# Side-chain swaps in a nanobody against a *Porcincola intestinalis* protein

The target was the Defence against restriction A C-terminal domain-containing protein from *Porcincola intestinalis*.

Target sequence, possibly a single domain: MNRYYSILRPVSISTFPDRIHITRFRNYDYQTEVPEIQRAAWGYFETPDKLTEQECYRYDLVEGAKRLEEDECD

Starting nanobody, numbered sequentially along the chain: QVQLQESGGGLVQPGGSLRLSCSASGSIRSVNLMGWYRQALGKQRELVANILPGGGTKYIDSVKGRFTISRDNAKNMVYLQMNSLKPEDTAVYFCNAYIEIISRDGEYTRYWGQGTQVTVSS

Predicted complex (target, then binder):
Amino acid sequence: MNRYYSILRPVSISTFPDRIHITRFRNYDYQTEVPEIQRAAWGYFETPDKLTEQECYRYDLVEGAKRLEEDECD
Amino acid sequence: QVQLQESGGGLVQPGGSLRLSCSASGSIRSVNLMGWYRQALGKQRELVANILPGGGTKYIDSVKGRFTISRDNAKNMVYLQMNSLKPEDTAVYFCNAYIEIISRDGEYTRYWGQGTQVTVSS
């Protein structure tokens, strides 16, 4: 599971292309420092899809560390 | 635990209408985006329509003007009114919602229904 942090605005699911299969999301109450990306973000979403660097740039996203699914250890 | 349950599918002639309903039940704190997807035989599941808690909607081009999505936030229900049905609308229709469960404050998880068959044939 891949996590992407939204650095300029809260996550709005409906603004992303349908090919990005978002499984979870969270918005913070305010812009919050995120240690694993060494910068602040407004929230994050998780997806099994790997986003390209162009997609991350286009949507103002920073890739976080991979998340384990409940039944997997990687 | 959360469950999504669809109803309202069936067999209908071209030009006919159907209304799909979906209920969300379980340990729900809040429901965010709700929507309908469909999967025709041999095809990938595709978005049909979605609706925000505040009522903002999005439709794919092939259903605009024929389908209307709506929701009842008090009942955690989402509906799809399908008019002027065509054979190419034949698919299994899946309810979809992002739901914050009581034990996971602040985080929304995507849930799917089991699907309801819609068949448009003479």

None of these binders was made or assayed, so every structure and binding effect below is a prediction.

## 1. Y108→Q

Swapping the binder's Y108 for glutamine reduced predicted binding, and the starting design remained the baseline. Either residue at this CDR3 position made a backbone hydrogen bond with target F25 and lay against it, but glutamine probably offered a poorer partner for that aromatic side chain. Next door, binder T109 also lost its hydrogen bond to target R24.

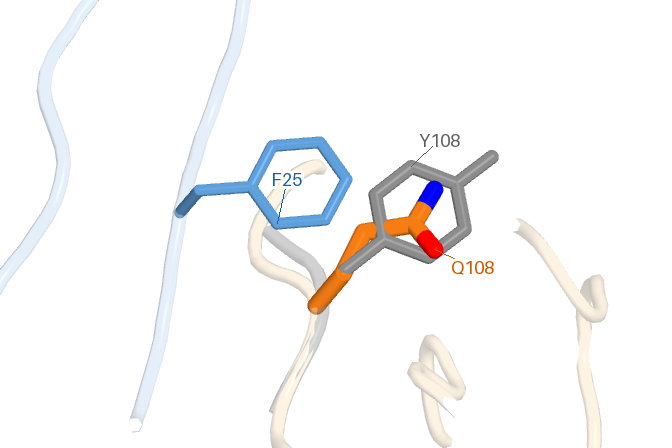
Y108→Q beside target F25, with the old side chain in gray, the new one in orange and the target in blue. Dashes in these pictures mark polar contacts in a single prediction; the text goes by what most predictions agree on, which may be fewer bonds.

## 2. Y98→G

With Y98→G, also in CDR3, predicted binding was greatly reduced. The tyrosine had rested against target I13, I22 and F25 and hydrogen-bonded to the I22 backbone, whereas glycine only grazed F25. Binder R110 gained contact with target I13 and I22, and binder K58 bonded to the target S14 backbone, while binder T109 lost its bond to target R24. The new contacts apparently could not replace the ring on this hydrophobic patch.

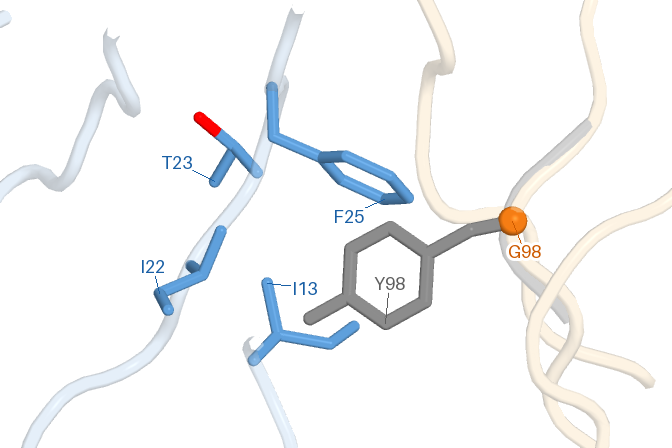
Y98→G with target I13, I22, T23 and F25.

## 3. Y98→L

Leucine in place of Y98 left predicted binding essentially unchanged. It still met target I13 and F25, though it neither reached I22 nor made the hydrogen bond, and binder L33 lost touch with I13. This suggested that nonpolar bulk mattered more here than the hydroxyl. The baseline kept its tyrosine.

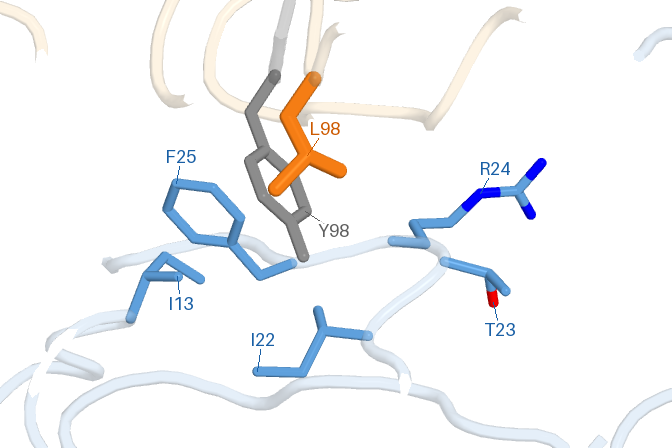
Y98→L among target I13, I22, T23, R24 and F25.

## 4. Y98→S

The Y98→S swap was expected to hurt badly. The binder could not be placed reliably on the target, so there were no new contacts to interpret. Small, polar serine presumably shared glycine's inability to cover target I13, I22 and F25.

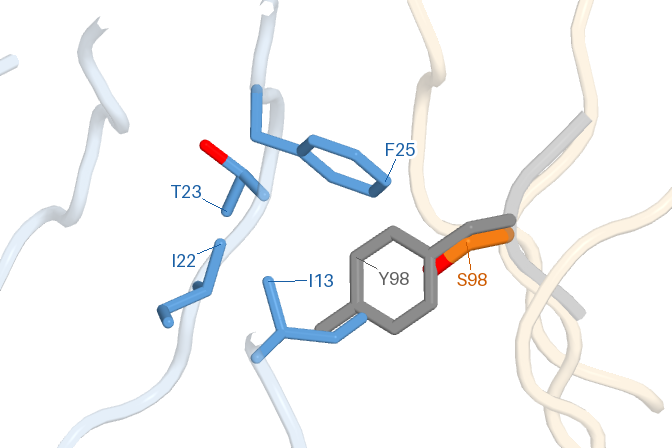
Y98→S shown with target I13, I22, T23 and F25.

## 5. E107→L

Predicted binding was improved by E107→L in CDR3, and this design became the baseline. Glutamate had formed a salt bridge with target R24 and a hydrogen bond to target Y44, but it also sat near the negative charge of target E46. Leucine kept contact with R24 and added target R26, while binder T109 lost its hydrogen bond to R24.

Arginine has a long hydrocarbon stem that can support a nonpolar neighbor. Contact of that kind, along with relief of the charge repulsion, may have outweighed the lost polar interactions.

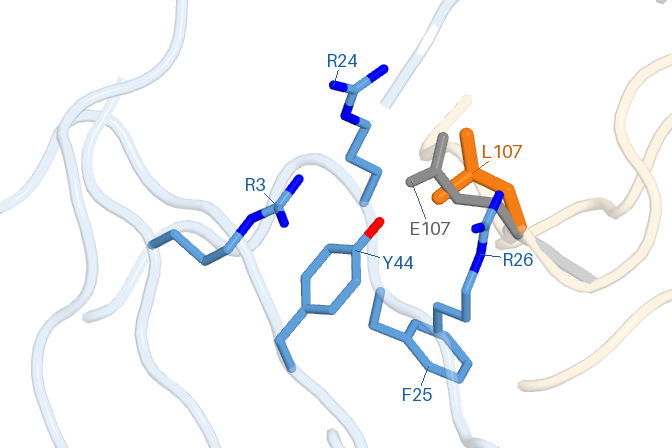
E107→L with target R3, R24, F25, R26 and Y44.

## 6. R110→Y

On the new baseline, R110→Y sharply reduced predicted binding. Both residues at this CDR3 position leaned on target T23 and shared a backbone hydrogen bond with it. The contacts did not explain so large a loss.

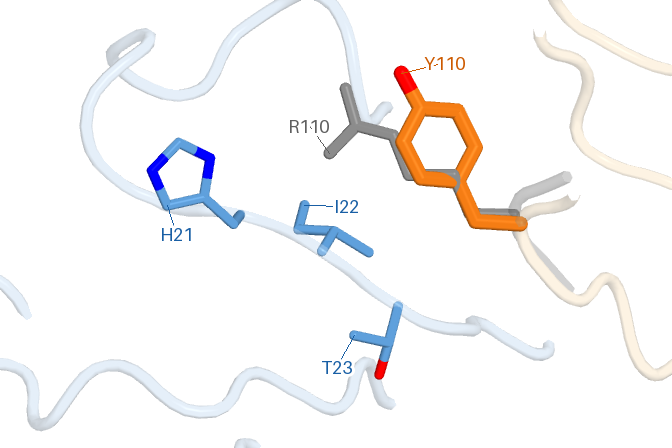
R110→Y next to target H21, I22 and T23.

## 7. Y98→L

When Y98→L was tried with L107 in place, predicted binding was about unchanged. Leucine again held target I13 and F25 and gave up I22. This time binder R110 bonded to the target I22 backbone, and binder R110 and W112 both reached target H21, perhaps making up the difference. The swap was not carried forward.

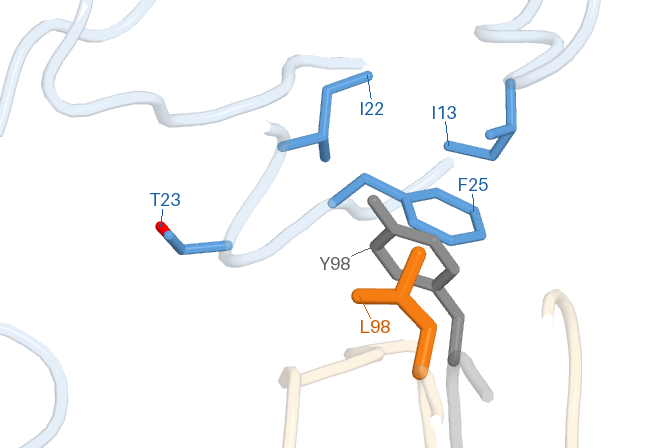
Y98→L with target I13, I22, T23 and F25.

## 8. R110→H

Histidine in place of R110 was expected to hurt. As with tyrosine, the contact and backbone hydrogen bond with target T23 survived. A rigid ring may have suited the site less well than a flexible chain, although the contacts showed no cause.

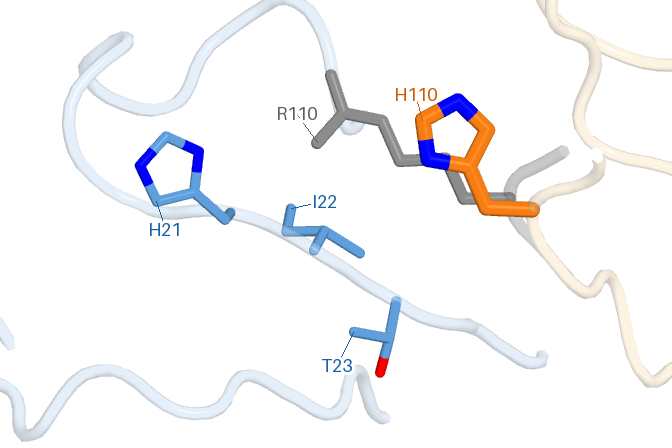
R110→H alongside target H21, I22 and T23.

## 9. G106→L

The CDR3 swap G106→L left predicted binding effectively unchanged. Glycine had only brushed target F25, R26 and N27, while leucine settled against R26. The firmer contact brought no evident gain, and glycine stayed.

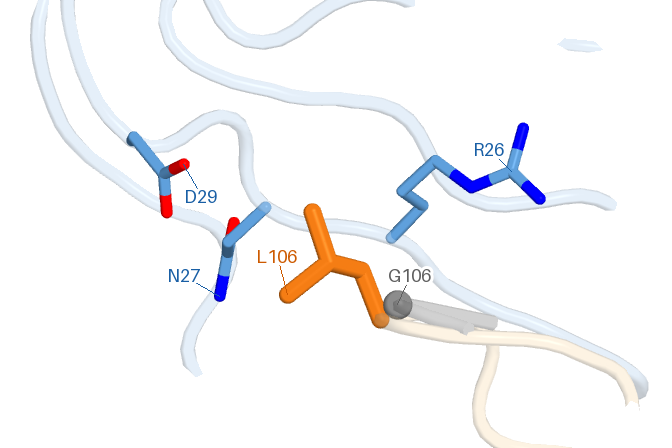
G106→L near target R26, N27 and D29.

## 10. N32→D

In CDR1, N32→D was expected to help, and it joined L107 in the baseline. Asparagine and aspartate are nearly the same shape, and both lay against target F25, so the contacts did not account for the gain. One possibility was longer-range attraction between the new negative charge and target R24 and R26.

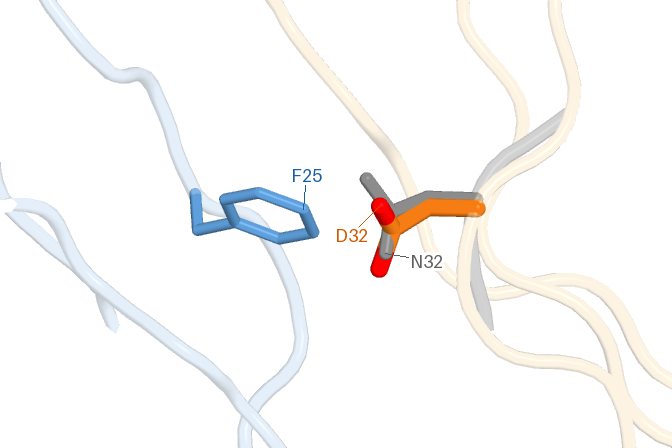
N32→D beside target F25.

## 11. L52→D

The L52→D swap in CDR2 improved predicted binding and was carried forward with D32 and L107. Leucine had made only glancing contact with target S14, and aspartate had no stable partner on the target. No new contact explained the benefit, which might have come from removing a little-used hydrophobic group or shifting the binder's charge.

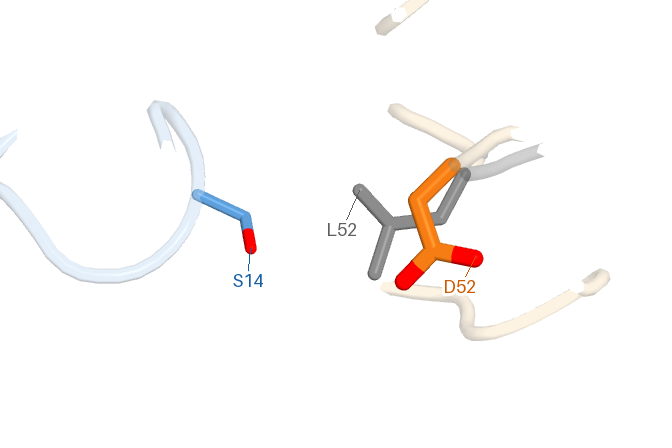
L52→D shown with target S14.

## 12. R110→T

Predicted binding was greatly reduced by R110→T. The binder adopted a different pose, in which threonine hydrogen-bonded to target R24 and the former contact and backbone pairing with target T23 were gone. Threonine branches right beside the backbone, which may have disfavored the original arrangement.

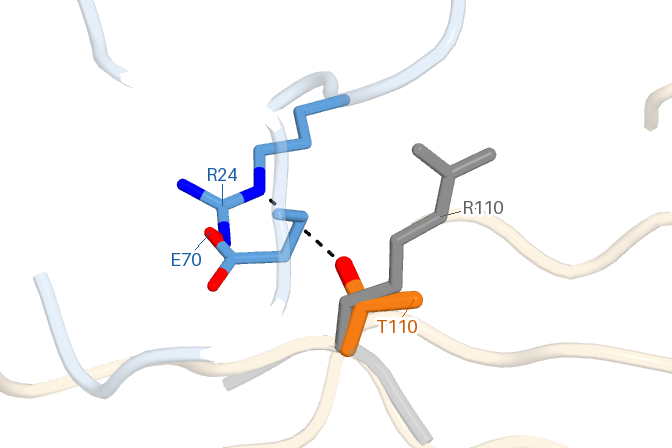
R110→T with target R24 and E70, the old binder laid onto the new pose.

## 13. K58→R

After K58→R in CDR2, predicted binding was roughly unchanged. Lysine had scarcely reached target S14, whereas arginine hydrogen-bonded to the backbone of target S14 and F16. Such bonds replace ones to water and restrain a mobile side chain, which could explain the lack of net gain. The baseline retained lysine.

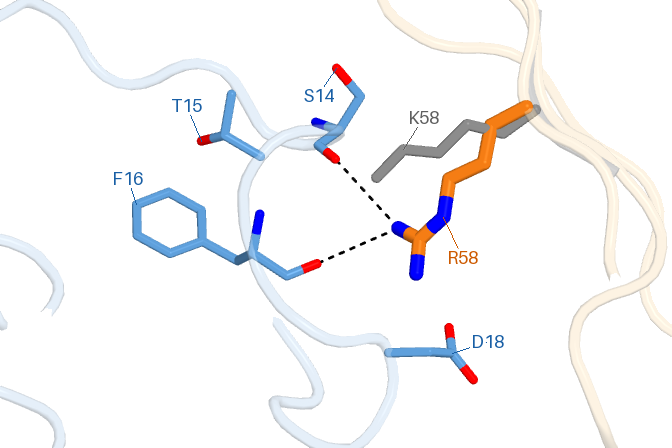
K58→R with target S14, T15, F16 and D18.

## 14. L107→G

Cutting L107 back to glycine reduced predicted binding. Leucine's contacts with target R24 and R26 gave way to a faint touch on F25 and R26, and binder T109 came away from R24 as well. This suggested that leucine contributed through its own side chain, beyond simply removing the original glutamate's charge.

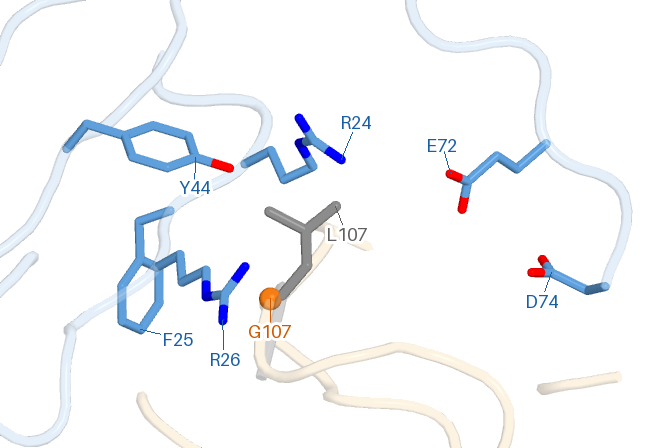
L107→G with target R24, F25, R26, Y44, E72 and D74.

## 15. D105→E

Lengthening D105 to glutamate left predicted binding much the same, and aspartate was kept. This CDR3 residue hydrogen-bonded to target R26 through its own backbone in both designs. With the charge also preserved, the extra methylene apparently had little to alter.

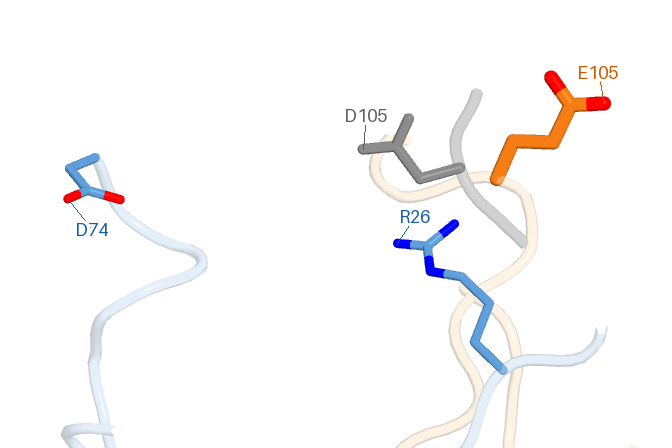
D105→E near target R26 and D74.

## 16. L107→F

The L107→F swap was expected to hurt substantially. Leucine had spanned target R24 and R26, but phenylalanine met only R26, and the backbone of binder D105 lost its hydrogen bond to that arginine. Hydrophobicity alone seemed insufficient here, with the larger, flat ring probably a poor fit.

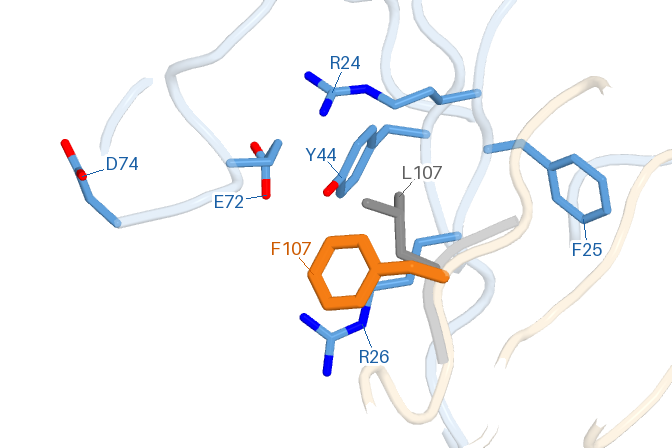
L107→F among target R24, F25, R26, Y44, E72 and D74.

## 17. G106→V

With valine replacing G106, predicted binding was reduced. Glycine had skimmed target F25 and R26, and valine only skimmed R26. Its neighbors changed more: binder D105 lost its backbone bond to target R26, and binder L107 traded R26 for F25. Since leucine had been tolerated here on an earlier baseline, valine's branching next to the backbone was a likelier cause than its size.

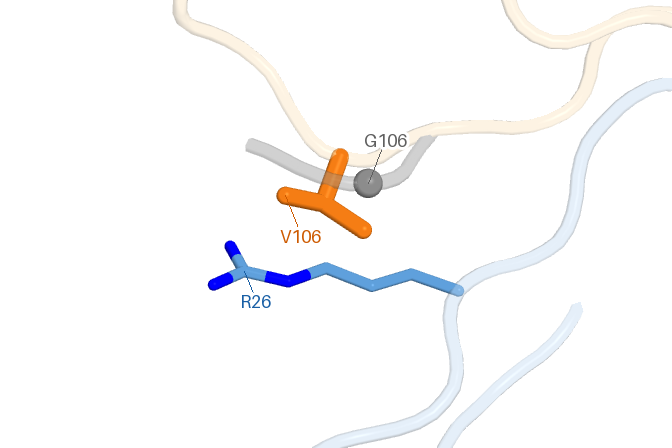
G106→V beside target R26.

## 18. L33→A

Predicted binding was essentially unchanged by L33→A in CDR1. Alanine still touched target I13, as leucine had, suggesting that the longer side chain added little. L33 remained in the baseline.

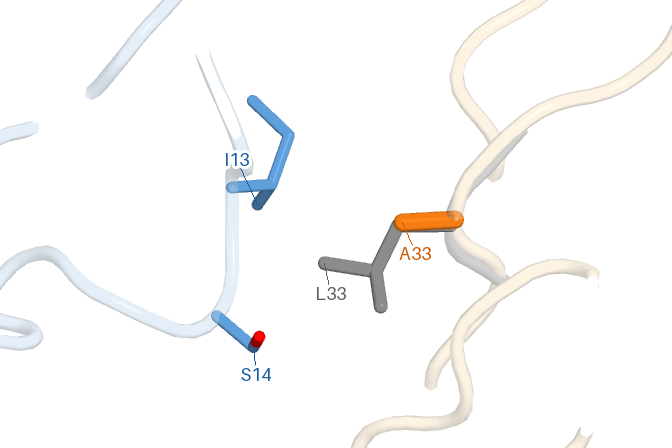
L33→A with target I13 and S14.

## 19. R110→A

Trimming R110 to alanine left predicted binding about unchanged, and the swap was not adopted. Alanine preserved the contact and backbone hydrogen bond with target T23, while binder L33 gained contact with target S14. Arginine's length and charge therefore looked dispensable. The losses with tyrosine, histidine and threonine more probably arose from the shapes they introduced.

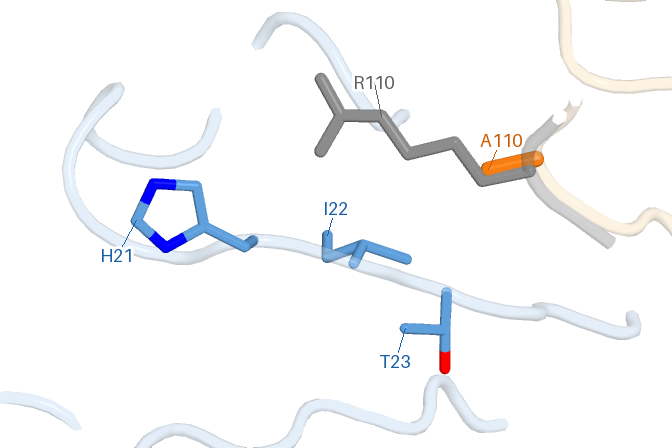
R110→A next to target H21, I22 and T23.

## The final design

The best design carried N32→D + L52→D + E107→L. Its predicted binding was greatly improved over the start, and its interface was modelled with confidence.

Final sequence: QVQLQESGGGLVQPGGSLRLSCSASGSIRSVDLMGWYRQALGKQRELVANIDPGGGTKYIDSVKGRFTISRDNAKNMVYLQMNSLKPEDTAVYFCNAYIEIISRDGLYTRYWGQGTQVTVSS

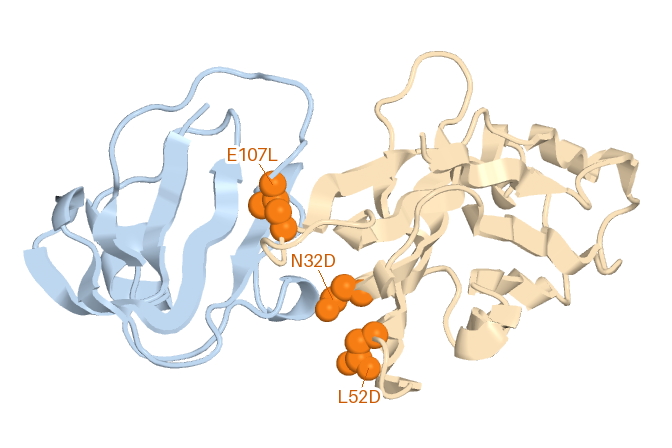
The whole final complex, with the target pale blue, the binder pale orange and the side chains changed by N32→D + L52→D + E107→L as orange spheres.

## What this target wants from a binder

The predictions favored a CDR3 running along the target strand from T23 to R26. Binder Y108 and R110 paired backbone to backbone with target F25 and T23, respectively, binder T109 rested on target R24, and the binder D105 backbone bonded to target R26. Tyrosine was preferred to glutamine at 108. Position 110 accepted arginine or alanine, while the rings and the β-branched threonine tried there were disfavored.

Two other binder positions called for hydrophobic side chains of suitable size. Position 98 needed enough bulk to cover target I13 and F25, which tyrosine or leucine supplied and glycine or serine apparently did not. At 107, leucine across target R24 and R26 was favored over glutamate, glycine and phenylalanine. Beside it, position 106 tolerated glycine or leucine, but valine was one to avoid.

Outside CDR3, binder D32, L33 and framework L47 met target F25, I13 and D18, respectively, and alanine served about as well at 33. The predictions favored aspartate at both 32 and 52, for reasons the contacts left open. Extra contacts from R58 or L106 did not improve predicted binding, so the stronger preference was for covering the hydrophobic patch and preserving the fit along the strand.